Target, the BMC domain of carboxysome assembly protein CcmO from Synechococcus sp.: ALGVICTRSFPAVVGTADMMLKSADVTLIGYEKTGSGFCTAIIRGGYADIKLALEAGVATARQFEQYVSSTILPRPQGNLEAVLP

Starting binder, a nanobody (VHH) numbered sequentially along its chain: EVQLVESGGGVVQPGRSLRLSCAASGFTLSDYMTSWVRQAPGKGLEWIGDIGSSGIPFYNPSLKSLVTISRDDSTNTLYLQMNSLRAEDTAIYYCAKEDEYTLGIRDLWGKGTLVTVSS

The target site combines a helical surface, spanning Y47 to Q63, with the strand S70–I72 and loop residues Y67 and P74. On the helical surface, binder M33 and F58 cover target V58, A56 and A59 between them, binder S53 hydrogen-bonds to target E55, and binder D50 and E98 form salt bridges with target R62. CDR3 meets the strand through Y101 and L103. All structures and binding effects described here come from computation rather than experiment.

## Mutant 1

F58V/Y101W/G104V is predicted to bind much more weakly than the starting design. Originally, binder F58 rests on target A56 and A59, binder Y101 lies against target Y47, I72 and P74, and binder G104 grazes target R62 and Y67. The mutant cannot be placed reliably, so its contacts cannot identify the responsible edit.

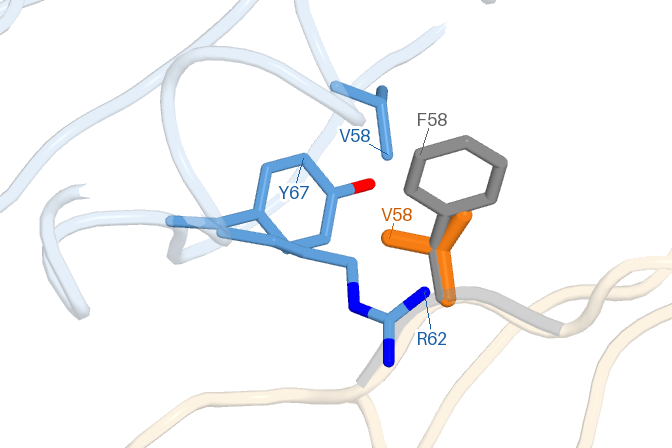
F58V near target V58, R62 and Y67, with the old binder overlaid on the new pose (old side chain gray, new orange, target residues blue). Here and below, any dashes link polar atoms that lie close in one sampled model; a bond that most other predictions lack is treated as absent in the text.

## Mutant 2

With M33E/S53D/G104Y, predicted affinity decreases sharply, and the starting design is kept. No dependable binding geometry emerges. Binder M33 and S53 both contact target E55 beforehand, so carboxylates here may be repelled, although the bulky tyrosine could also contribute.

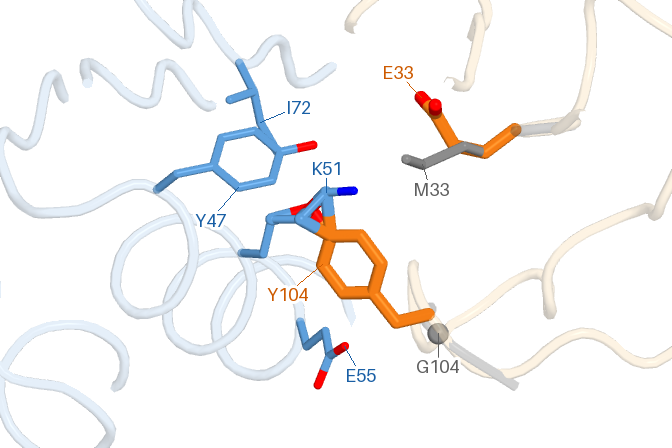
G104Y and M33E with target Y47, K51, E55 and I72, the old binder superimposed on the new pose.

## Mutant 3

F58Y/Y101F/L103P improves the modelled interface and becomes the best design so far. Binder Y58 still covers target A56 and A59. Binder F101 retains packing with target Y47 and P74 and the backbone bond to I72. Binder P103 trades leucine's helix contacts for target I72, keeping backbone hydrogen bonds with Y67 and S70. Elsewhere, binder S54 gains a backbone bond with target E55, and binder M33 leaves target A59. Proline may stiffen CDR3 usefully, but its effect is not isolated.

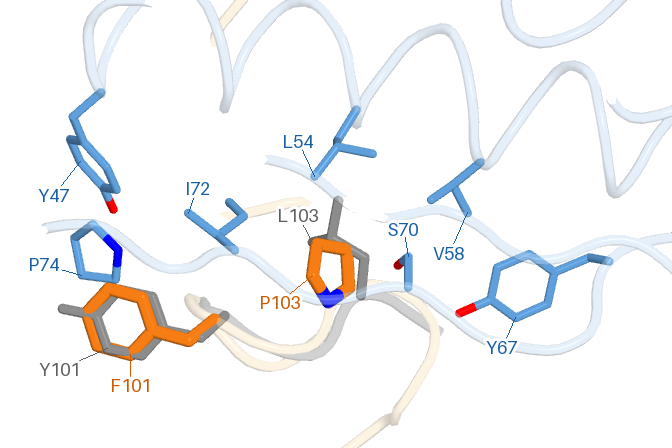
L103P and Y101F among target Y47, L54, V58, Y67, S70, I72 and P74.

## Mutant 4

Y58L/F101I/P103S is expected to be a far weaker binder than mutant 3. The edits remove the aromatic rings facing target A56, A59, Y47 and P74, along with the proline against target I72. Lost packing is a plausible cause, but the new pose is too uncertain to confirm it.

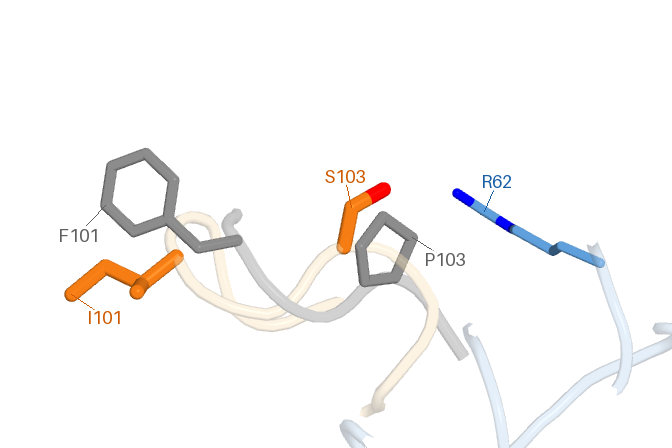
P103S and F101I with target R62, the old binder overlaid on the new pose.

## Mutant 5

S53T/F101Y leaves predicted affinity essentially unchanged, and mutant 3 is retained. Binder T53 reproduces serine's hydrogen bonds with target E55, while binder Y101 meets target Y47, I72 and P74 as phenylalanine does. Both conservative edits appear tolerated.

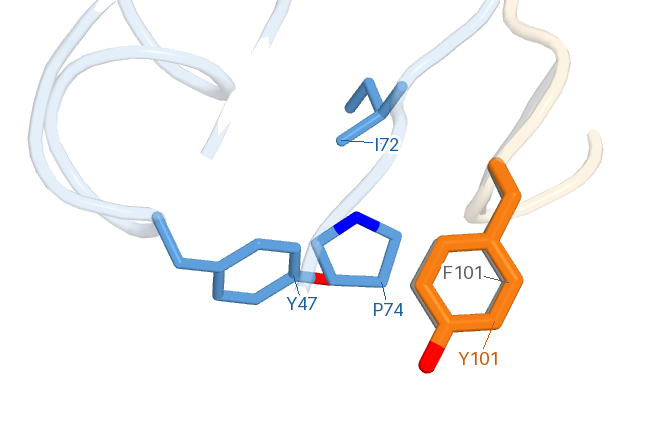
F101Y beside target Y47, I72 and P74.

## Mutant 6

Predicted affinity increases with S53W/I56K, and both edits are carried forward. Binder W53 gives up the hydroxyl bond to target E55 but keeps the backbone bond and lays its ring against target K51 and E55, whose long side chains offer nonpolar surface. Binder K56 brushes target E55, where isoleucine had no lasting contact, perhaps adding charge attraction. Binder Y58 also reaches target E55, while binder D31 loses its backbone bond with target K51.

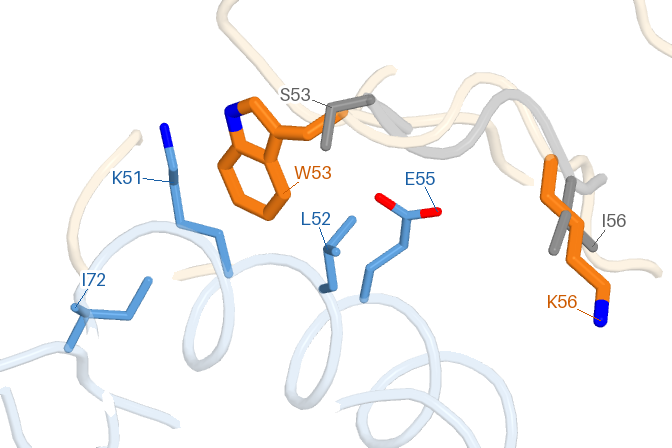
S53W and I56K with target K51, L52, E55 and I72.

## Mutant 7

The modelled interface deteriorates greatly with W53T/P103L relative to mutant 6. Binder T53 still touches target K51 and E55, and binder L103 returns from target I72 to L54, E55 and V58. However, target E55 loses its hydrogen bonds with binder S54 and its packing with binder Y58, which may outweigh the restored contacts.

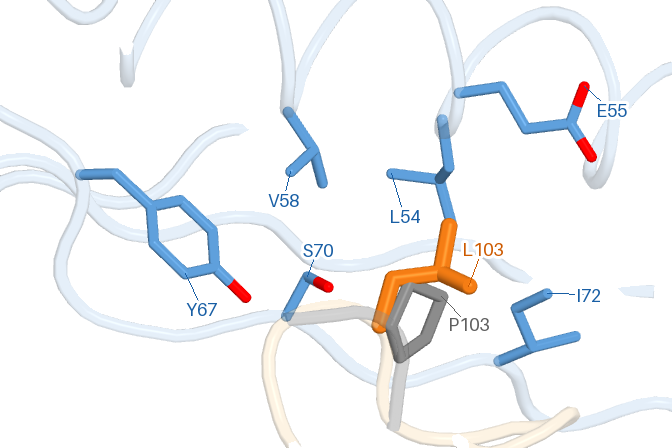
P103L among target L54, E55, V58, Y67, S70 and I72.

## Mutant 8

D50W/W53Y/R106Y is predicted to bind more weakly than mutant 6. Binder Y53 preserves tryptophan's contacts, and binder Y106 replaces a like charge near target R62 with a hydrogen bond. Binder W50 lies along the helix but forfeits the salt bridge to target R62, and binder W47 loses target R62 and Q63. These losses probably exceed the gains.

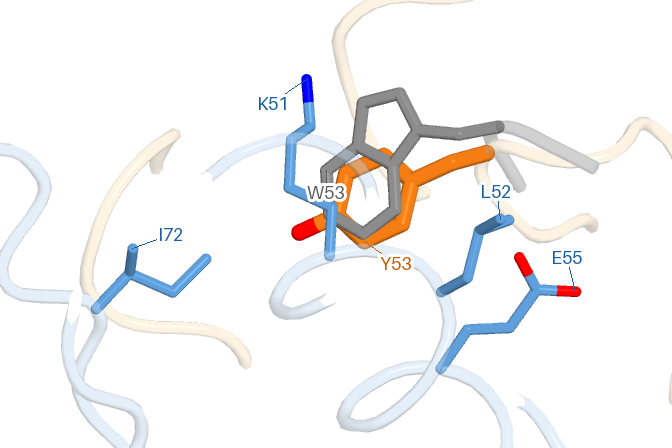
W53Y beside target K51, L52, E55 and I72.

## Mutant 9

S54I/Y59V brings a large decrease in predicted affinity. Binder V59 keeps the backbone bond with target Q63, whereas binder I54 exchanges hydrogen bonds with target E55 for contact with L52. Binder P103 also slips off target I72. The lost polar bonds are a likely cause, although a structural role for binder Y59 cannot be excluded.

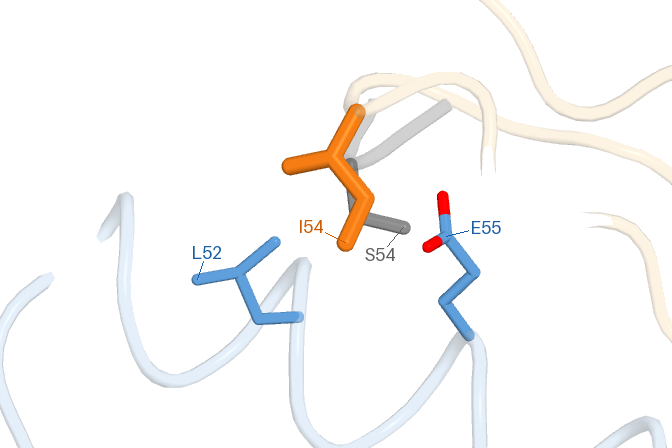
S54I with target L52 and E55.

## Mutant 10

D50W/Y58G is expected to be a much weaker binder than mutant 6. Tryptophan again replaces the salt bridge to target R62 with packing, and glycine leaves no ring to cover target E55, A56 and A59. Binder M33 loses target E55 and V58, and binder W47 loses target R62, suggesting a broadly loosened hold on the helix.

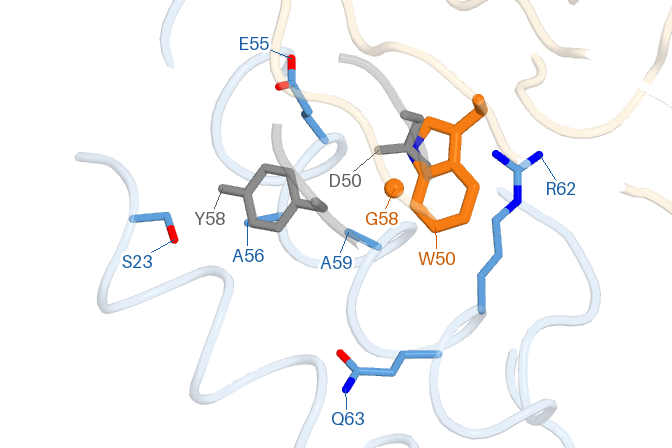
D50W and Y58G with target S23, E55, A56, A59, R62 and Q63.

## Mutant 11

With W53S/K56T, the modelled interface deteriorates. Binder S53 recovers its hydroxyl bond to target E55 at the expense of ring packing, and binder T56 makes no persistent contact. Target E55 also loses binder Y58 and the side-chain bond from binder S54. This near reversal of mutant 6 supports the tryptophan and lysine pair without separating their effects.

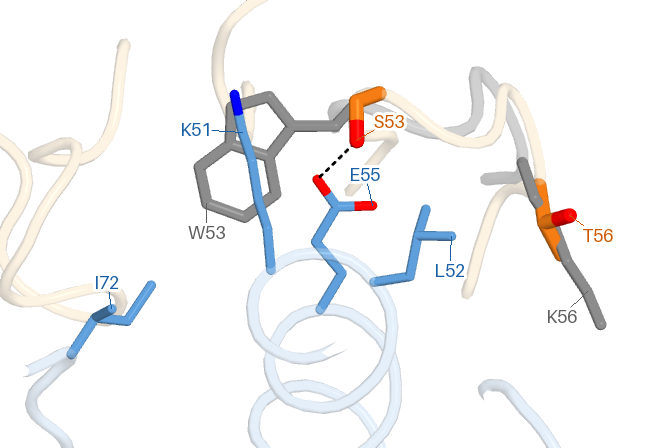
W53S and K56T near target K51, L52, E55 and I72.

## Mutant 12

Predicted affinity decreases steeply for M33K/E98V. In the best design so far, binder M33 lies against target E55 and V58, and binder E98 pairs with target R62. The mutant has no trustworthy pose, but burying a lysine while removing an acid near that arginine is plausibly unfavorable.

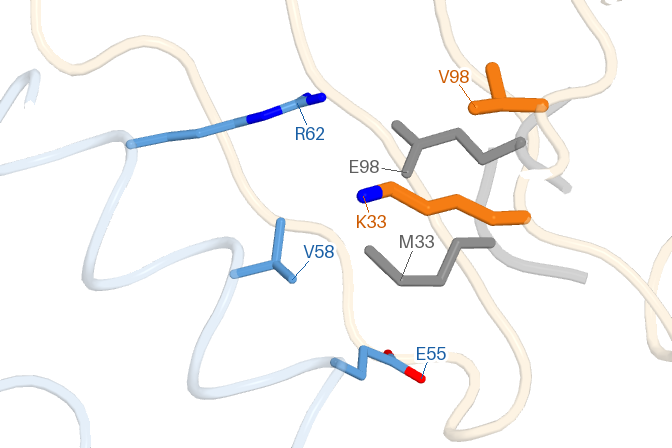
M33K and E98V with target E55, V58 and R62.

## Mutant 13

G52H/G104D is predicted to bind far more weakly than mutant 6. Binder G52 only skims target E55, as binder G104 does target R62 and Y67. These glycines may allow close approach or particular loop shapes, though the mutant's uncertain placement leaves this unresolved.

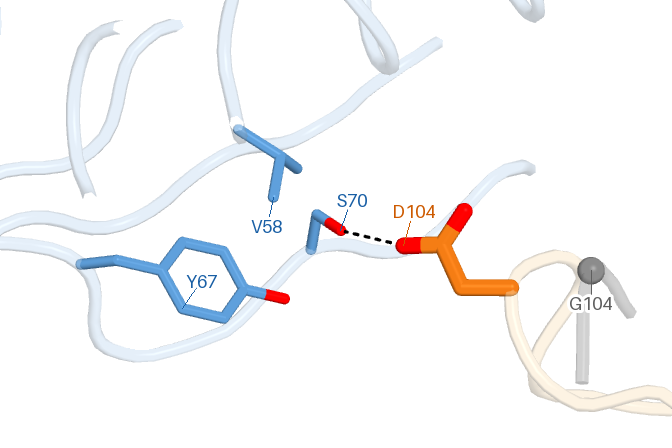
G104D near target V58, Y67 and S70, the old binder superimposed on the new pose.

## Mutant 14

W53T/T102R decreases predicted affinity, so mutant 6 remains the best design so far. Binder R102, like threonine, makes only glancing contact with target S70 and T71. Binder T53 hydrogen-bonds to target E55 but lacks the ring's packing, and binder S54 and Y58 disengage from that glutamate. The contacts point toward position 53 as the likelier cause.

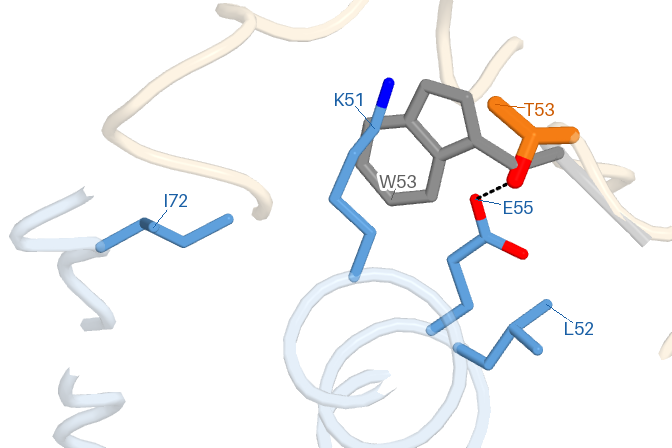
W53T beside target K51, L52, E55 and I72.

## Mutant 15

For W53S/F101Y/P103L, the modelled interface deteriorates severely. Binder Y101 adds packing with target I72 and a backbone bond with T71, and binder L103 shifts to target L54 and V58. Meanwhile, the tryptophan's packing disappears, and binder S54 and Y58 release target E55. As in mutant 7, replacing binder W53 and P103 together appears especially costly.

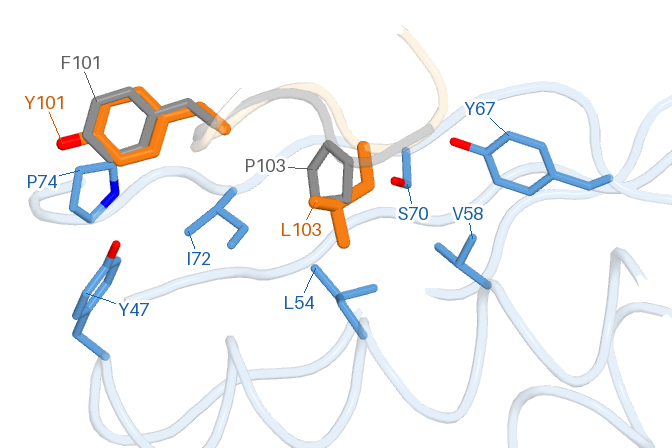
F101Y and P103L among target Y47, L54, V58, Y67, S70, I72 and P74.

## Mutant 16

T34M/I105T is predicted to bind more tightly than mutant 6 and is kept. Neither original residue contacts the target consistently. Binder M34 still does not, and binder T105 only grazes target Y67. Binder Y58 gains a hydrogen bond to target E55. The edited residues' own contacts do not explain the gain, which may reflect altered loop positioning.

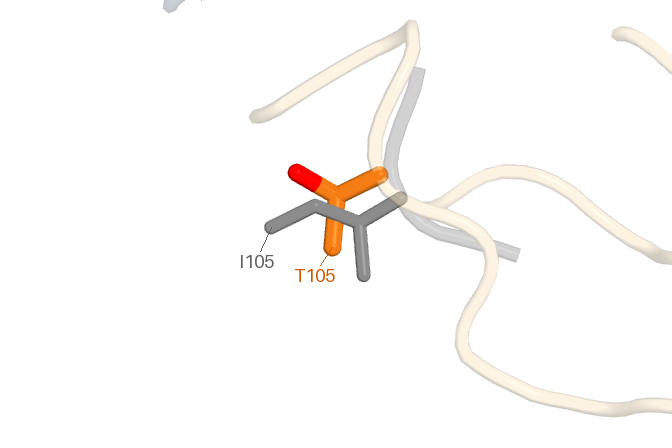
I105T, with no target residue near enough to be drawn.

## Final design

Mutant 16 is the best overall, carrying T34M/S53W/I56K/F58Y/Y101F/L103P/I105T. It is expected to be a much stronger binder than the starting design, although confidence in its modelled interface is moderate.

Final sequence: EVQLVESGGGVVQPGRSLRLSCAASGFTLSDYMMSWVRQAPGKGLEWIGDIGWSGKPYYNPSLKSLVTISRDDSTNTLYLQMNSLRAEDTAIYYCAKEDEFTPGTRDLWGKGTLVTVSS

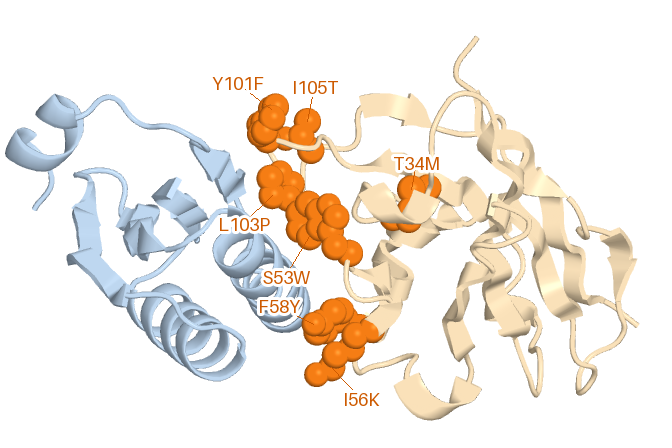
The whole final complex, with the target pale blue, the binder pale orange and side chains that differ from the start as orange spheres.

## What the predictions favor

The predictions favor surrounding target E55 with both packing and hydrogen bonds. On the binder, this means a large aromatic at 53 that also reaches target K51, a small hydroxyl side chain at 54, and tyrosine at 58 extending over target A56 and A59. Uncharged binder M33 covers target V58. Target R62 is best served by acids at binder 50 and 98, with binder W47 alongside. At the strand, the preferred binder has phenylalanine or tyrosine at 101, against target Y47 and P74 and backbone-bonded to I72, together with proline at 103. Binder M34, K56 and T105 accompany predicted gains despite little direct contact.

The predictions disfavor acids facing target E55, charge at binder 33, loss of the salt bridges to target R62, and removal of the aromatic rings, the proline or the hydroxyl at binder 54. Binder G52 and G104 are also best left alone. Because every mutant combines edits, these preferences are inferences from recurring patterns and contacts.